Reshaping a nanobody against a Bacteroidota transposase

The target was a Bacteroidota protein annotated as "transposase and inactivated derivatives", or possibly one domain of it.

Target sequence: MAYNKKGYYKRAKALQELTARYYEPERHDRCYKWVWRKYVYPQFGICYHSYLRYLHTAVPGEAL

Starting nanobody, numbered sequentially along the chain: DVQLVESGGGVVQPGGSLRLSCVASGYTSSILWMGWYRQAPGKEREKVAHIKLGGETGYADSAKGRFTISRDESKNTVYLQMNSLRPEDTAAYYCRADSFDYPPGYWGQGTLVTVSS

The predicted pose of the binder on its target:
Amino acid sequence: MAYNKKGYYKRAKALQELTARYYEPERHDRCYKWVWRKYVYPQFGICYHSYLRYLHTAVPGEAL
Amino acid sequence: DVQLVESGGGVVQPGGSLRLSCVASGYTSSILWMGWYRQAPGKEREKVAHIKLGGETGYADSAKGRFTISRDESKNTVYLQMNSLRPEDTAAYYCRADSFDYPPGYWGQGTLVTVSS
């Protein structure tokens, strides 16, 4: 099945930006799982594993 | 391997200035949060300043108006400009970076700042 990498990277970037907005180190009410439960799941409907996969995705253009 | 290397520490007189640098390498994902912390002898480590992926910054009350955190266009270098230094700013200063990797957070080994006449 052909995969739309442009759309996939757009979602990955959106989730990374959303996460960067709310994430804070060493706070239980600002960890990745909290951000996922509070902001990601209600808006995107993806499971936590999929969310982490988007976070770990290298988005083209960020290294430039 | 993830590595954070701080530099720019030294000995300065009260009222002086120093610019700390932190170069991050070895990350496979974007760095979403970088910060400076300090630890004086016998004290717990405390946040001094942070900068987020979108450029938003935050400061401890003790640093506001005197310290400025900034990030290089390359995104993996962070600076702390420290002005109007006081003896109570004497501490080891540590860089911290959090990325989308797991585990997300890493610390540098620190750079020593001494403010003394």

Every structure and outcome here was computed by a model, and none was checked by experiment.

The first mutant put phenylalanine in place of the binder's Leu32, in CDR1, and isoleucine in place of Lys52, in CDR2, and produced tighter predicted binding than the starting design. Phe32 kept leucine's contacts with target Ala20 and Tyr23, trading Thr19 for Tyr32. Ile52 gave up lysine's hydrogen bond to the target's Arg21 backbone and rested on Ala20, a small nonpolar surface suited to a greasy side chain. Binder Lys47 also gained a salt bridge to Glu24. Neither swap could be credited alone, and both entered the incumbent, the best design so far.

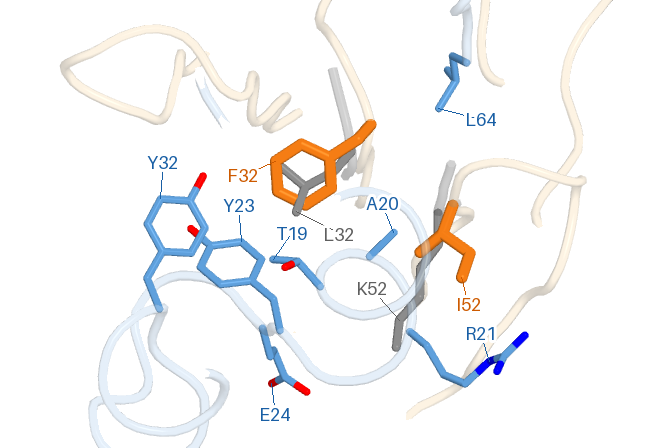
Phe32 and Ile52 near target Ala20, Arg21, Tyr23 and Tyr32, with old side chains gray, new ones orange and target residues blue. In every panel, a dashed line is a polar contact in that particular model; only those that persist from model to model count as bonds in the text.

With leucine in place of Phe100, in CDR3, predicted affinity decreased sharply. The phenylalanine had lain against target Gln16, Thr19 and Leu55, with its backbone hydrogen-bonded to His56. The mutant could not be placed reliably on the target, suggesting that this site needed a broad ring and that greasiness alone was insufficient. Phe100 stayed.

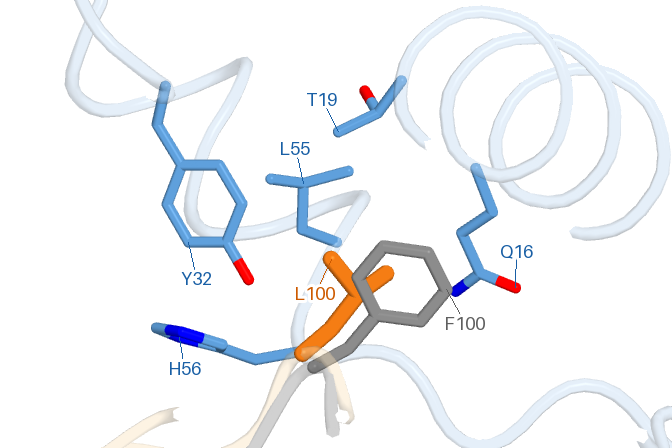
Leucine in place of Phe100, laid onto the earlier pose near target Gln16, Thr19, Leu55 and His56.

Valine in place of the binder's Phe32 probably improved binding, according to the model. Valine held on to target Ala20 and Tyr23 but let go of Tyr32, which binder Phe100 now touched. Binder Leu53 reached Gln16, while the Lys47 salt bridge disappeared. Perhaps the smaller side chain let its neighbours settle in. Val32 was carried forward.

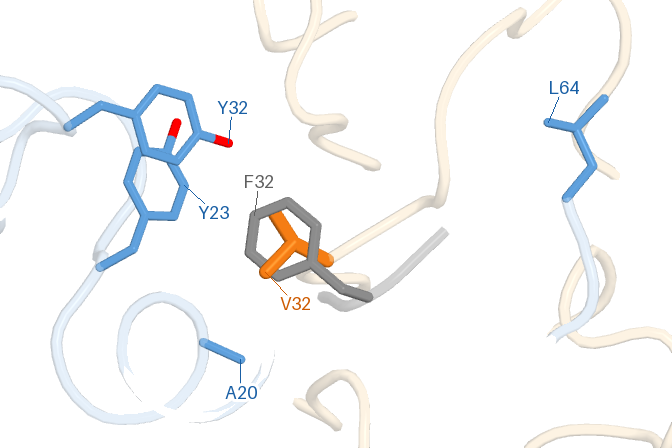
Valine in place of Phe32, near target Ala20, Tyr23 and Tyr32.

Swapping in isoleucine in place of Gly54, in CDR2, left the nanobody a stronger predicted binder. Glycine had made no lasting contact, whereas isoleucine leaned on target Glu17 and Arg21. Charged residues have nonpolar stems, and covering these may have supplied the gain. This mutant became the incumbent.

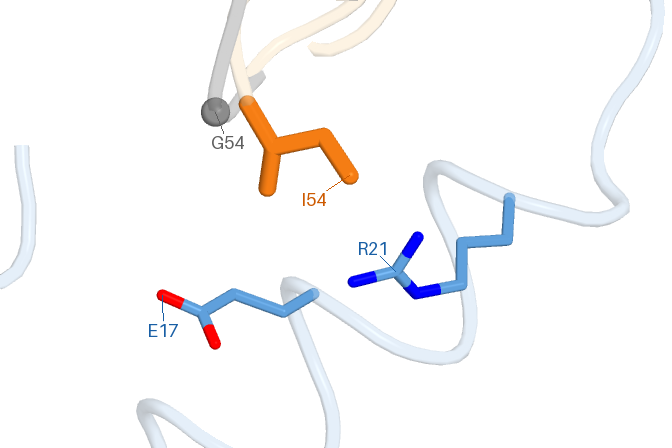
Isoleucine in place of Gly54, beside target Glu17 and Arg21.

When the binder received phenylalanine in place of both Ile31 and Val32, and tyrosine in place of Leu53, predicted binding went up. Leu53 had touched target Gln16 and Leu64. Tyr53 lay against Glu17, Ala20 and Leu64 and hydrogen-bonded to the Glu17 backbone, a bond beyond leucine's side chain. Phe32 recovered target Tyr32, while Phe31, at a previously idle position, only grazed Leu64.

Elsewhere, binder Trp33 gained a hydrogen bond to the Tyr23 backbone and the Lys47 salt bridge returned, although binder Ser99 lost its backbone bond to Tyr32. All three swaps were kept. Since valine had beaten phenylalanine at position 32 earlier, the returning ring may simply have ridden along.

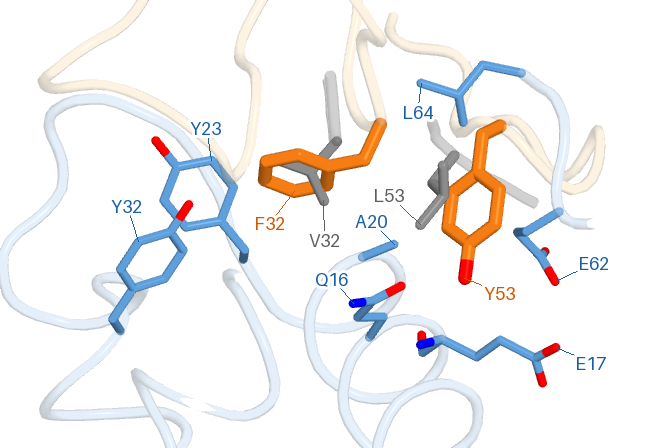
Tyrosine in place of Leu53 and phenylalanine in place of Val32, near target Glu17, Ala20, Tyr23, Tyr32 and Leu64.

For tryptophan in place of the binder's Tyr53 and glycine in place of Phe100, the prediction fell far below the incumbent. No trustworthy arrangement emerged. Glycine removed the ring that had covered target Gln16, Thr19 and Leu55, and tryptophan replaced the tyrosine bonded to Glu17. Given the earlier leucine result, the loss of Phe100 could have sufficed, so tryptophan could not be judged separately. Neither was kept.

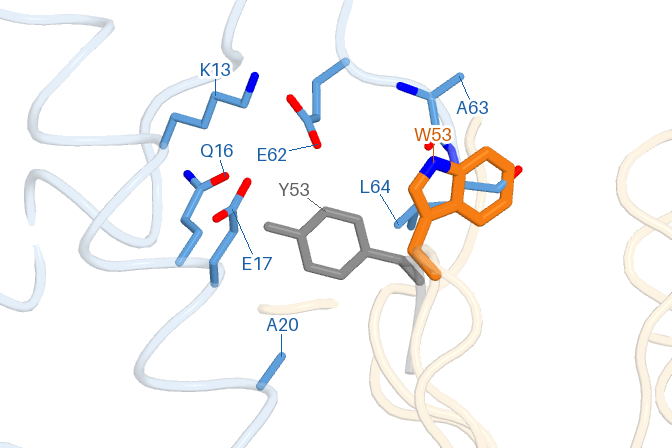
Tryptophan in place of Tyr53, laid onto the earlier pose near target Glu17, Ala20 and Leu64.

Leucine in place of the binder's Phe31, methionine in place of Tyr53 and tyrosine in place of Arg96, in CDR3, produced looser predicted binding than the incumbent. The nanobody docked differently. Met53 lay on target His56, Thr57 and Ala58, away from Glu17, and Leu31 brushed His56 instead of Leu64. Tyr96 touched Pro25 and hydrogen-bonded to Tyr23, but had no charge to replace arginine's salt bridge with Glu26. Losing two polar anchors may have let the binder move, and the mutant was dropped.

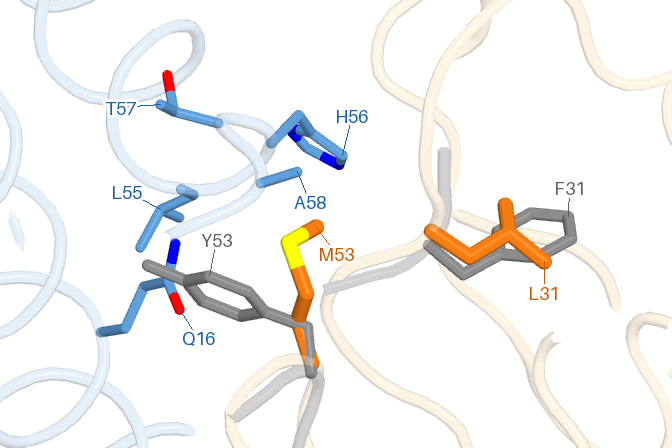
Methionine in place of Tyr53 and leucine in place of Phe31, with the old binder laid onto the new pose near target His56, Thr57 and Ala58.

With glutamate in place of both Gly58, in CDR2, and Pro103, in CDR3, plus leucine in place of Asp101, predicted affinity held about steady. Binder position 58 stayed clear of the target, Leu101 firmed up aspartate's faint contact with His56, and Glu103 only just reached target Tyr32. These positions seemed peripheral, and the incumbent stood.

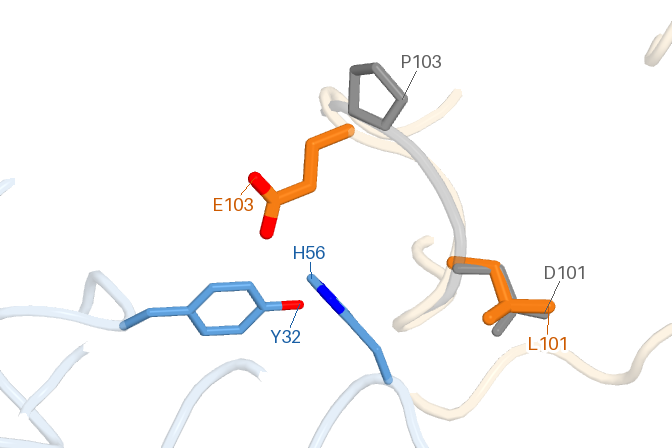
Leucine in place of Asp101 and glutamate in place of Pro103, near target Tyr32 and His56.

Threonine in place of the binder's Ser99 probably impaired binding in the model. Both residues merely skimmed target Tyr32, so the contacts did not explain the loss. Threonine's extra methyl might have disturbed CDR3 next to Phe100. Serine remained.

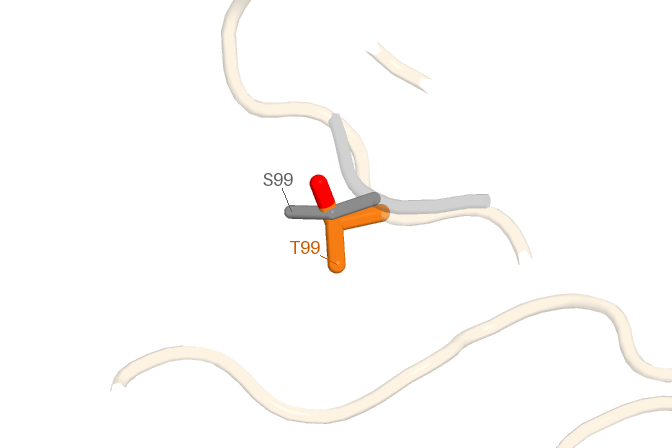
Threonine in place of Ser99, with no target residue close enough to draw.

Swapping in arginine in place of Ile52 made the nanobody a much weaker predicted binder. Isoleucine had nestled against target Ala20 and Arg21. Arginine touched Arg21 and Tyr22 and hydrogen-bonded to the backbones of Ala20, Arg21 and Tyr23. However, binder Trp33 lost its hold on Tyr23, and binder Phe32 left target Tyr32. The new bonds apparently could not repay that disruption, so Ile52 stayed.

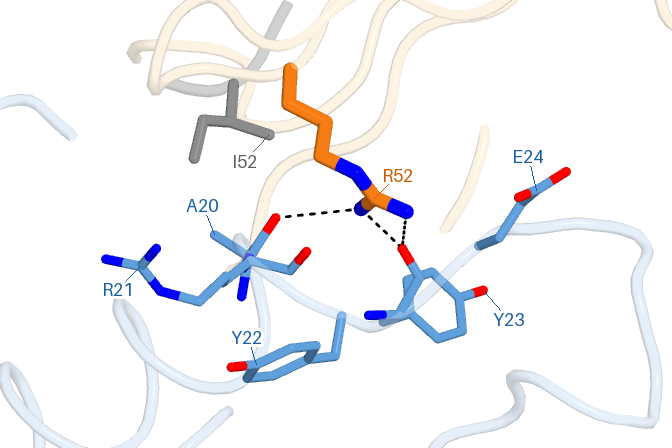
Arginine in place of Ile52, near target Ala20, Arg21, Tyr22 and Tyr23.

When aspartate went in place of Ser30, in CDR1, predicted binding stayed essentially flat. Either residue rested on Leu64 at the target's very end, where a charge could presumably remain in water. The swap was not adopted.

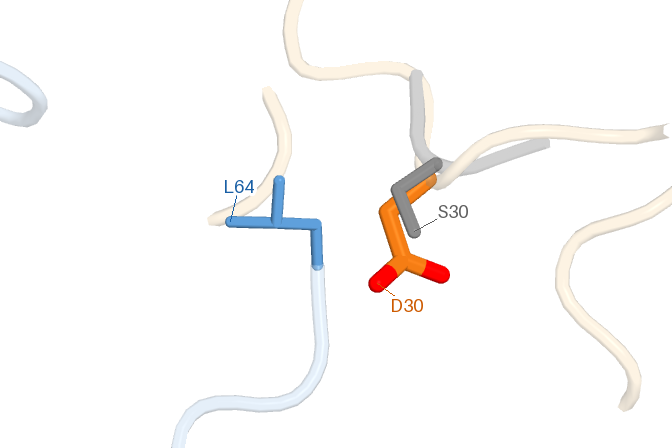
Aspartate in place of Ser30, beside target Leu64.

Tyrosine in place of the binder's Ile54 was predicted to rank far below the incumbent. By now isoleucine touched target Glu17 and Arg21 only lightly. Tyrosine kept just a faint contact with Glu17, and binder Glu56 stopped resting against Arg21. These small changes hardly explained so large a drop, though the ring may have been too bulky. Isoleucine was retained.

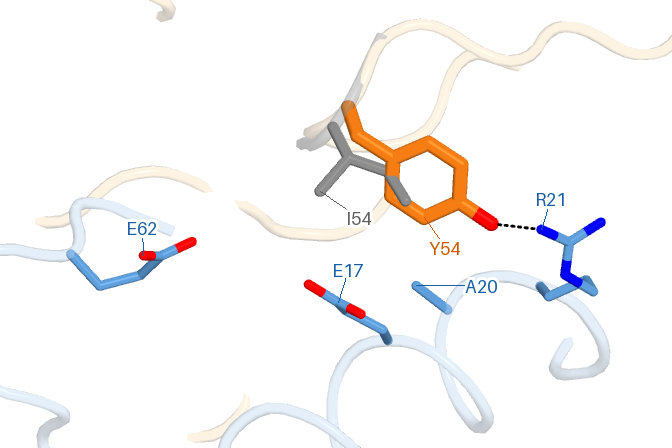
Tyrosine in place of Ile54, near target Glu17 and Arg21.

Lysine in place of the binder's Ile52, restoring the original residue, produced far looser predicted binding than the incumbent. Lysine left target Ala20, hydrogen-bonded to the Arg21 backbone and formed a salt bridge with Glu24. As with arginine, binder Trp33 lost Tyr23 and binder Phe32 lost Tyr32. Both long, positive side chains thus seemed to gain polar contacts at their neighbours' expense. Ile52 stayed, and this hinted that it had helped the first mutant.

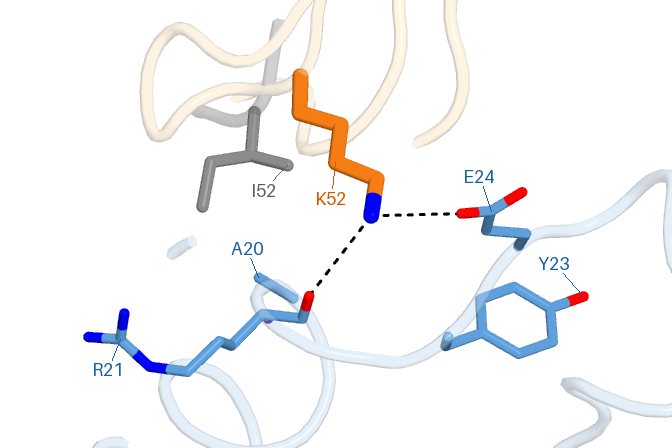
Lysine in place of Ile52, near target Ala20, Arg21, Tyr23 and Glu24.

With alanine in place of the binder's Phe32, asparagine in place of Ile54 and tyrosine in place of Phe100, predicted affinity decreased steeply. Ala32 scarcely reached target Ala20, and Asn54 only brushed Arg21. Tyr100 kept phenylalanine's contacts and spread onto Ala20, Tyr23 and Tyr32, the patch binder Phe32 had covered. The nanobody shifted, and its Trp33 and Tyr53 lost their hydrogen bonds to the target backbone. No single swap could be blamed, and none was kept.

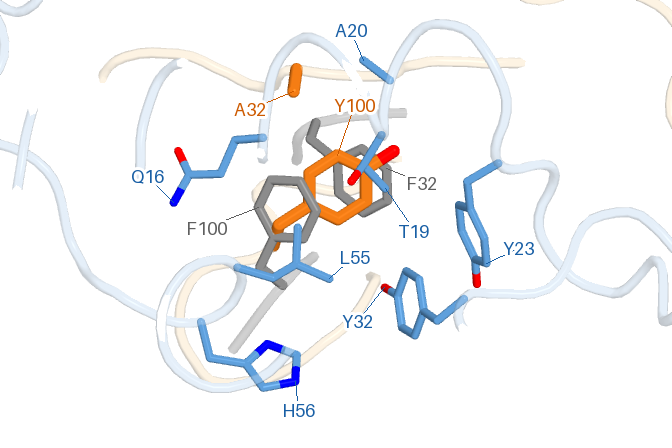
Tyrosine in place of Phe100 and alanine in place of Phe32, near target Thr19, Ala20, Tyr23, Tyr32 and Leu55.

Methionine in place of the binder's Arg96 probably impaired binding severely, by the model's account. It still touched target Pro25 but could not pair with Glu26, which also lost its salt bridge to binder Arg45. The nanobody slid, moving Phe32 from target Ala20 toward Gln16, Thr19 and Leu55 and breaking Trp33's bond to Tyr23. Arginine's charge appeared to hold the binder in register, so it remained.

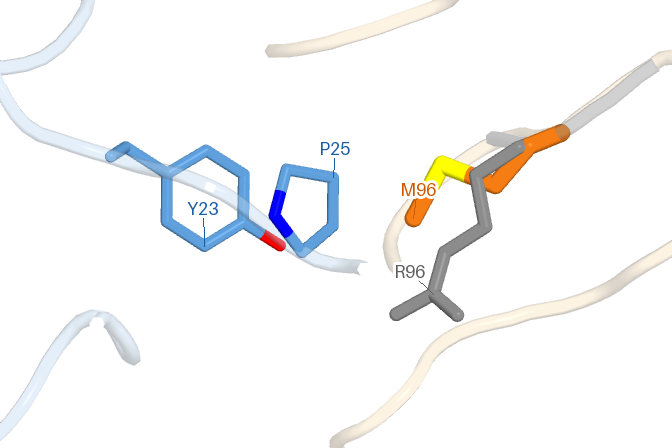
Methionine in place of Arg96, with the old binder laid onto the new pose near target Tyr23 and Pro25.

Swapping in arginine in place of Ser30, histidine in place of Phe32 and proline in place of Glu56, in CDR2, left a far weaker predicted binder. The model found no dependable fit. Arginine added bulk where serine had met target Leu64, histidine brought polarity to the Ala20, Tyr23 and Tyr32 patch, and proline removed a salt bridge to Arg21. Any of these might have hurt, and the incumbent stood.

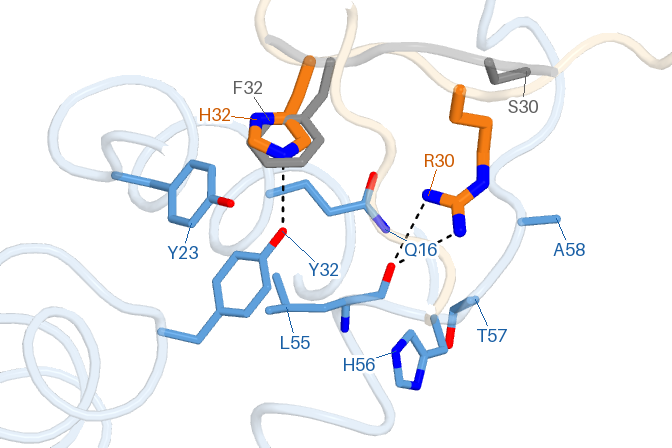
Histidine in place of Phe32 and arginine in place of Ser30, with target Gln16, Tyr23, Tyr32 and His56 among the residues drawn.

The best design overall was therefore the fifth mutant, carrying Phe31, Phe32, Ile52, Tyr53 and Ile54. Its interface was modelled with confidence, and its predicted binding far exceeded that of the start.

Final sequence: DVQLVESGGGVVQPGGSLRLSCVASGYTSSFFWMGWYRQAPGKEREKVAHIIYIGETGYADSAKGRFTISRDESKNTVYLQMNSLRPEDTAAYYCRADSFDYPPGYWGQGTLVTVSS

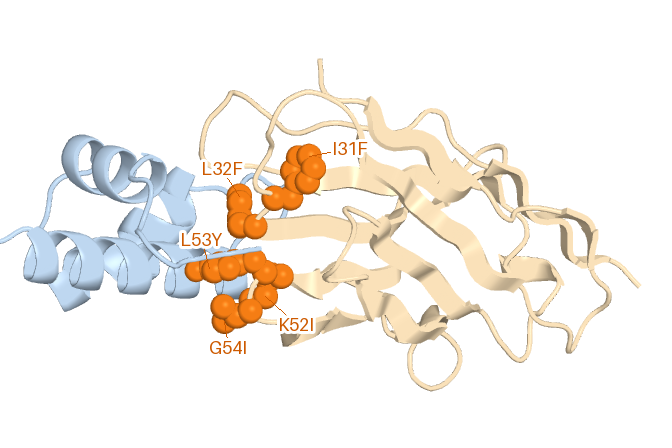
The final complex, with the target pale blue, the binder pale orange and side chains that differ from the start as orange spheres.

What, then, did this target want? The predictions favored nonpolar cover along its helix from Gln16 to Arg21. That meant phenylalanine at binder position 100, isoleucine at 52 and 54, and valine or phenylalanine at 32. Tyr53 fitted well there, though it was never tested alone. On the adjoining target loop, they favored binder Trp33 and Asp98 against Tyr23 and Pro25, and the positive charge of Arg96 facing Glu26. Binder Arg45, Lys47 and Glu56 supplied further salt bridges to Glu26, Glu24 and Arg21, respectively.

Binder positions 30, 58, 101 and 103 appeared to tolerate the swaps that were tried with little effect in the two level mutants. The predictions argued against removing the ring at 100, neutralizing 96, or placing threonine at 99, tyrosine at 54 or a long positive side chain at 52, even when that side chain offered new hydrogen bonds.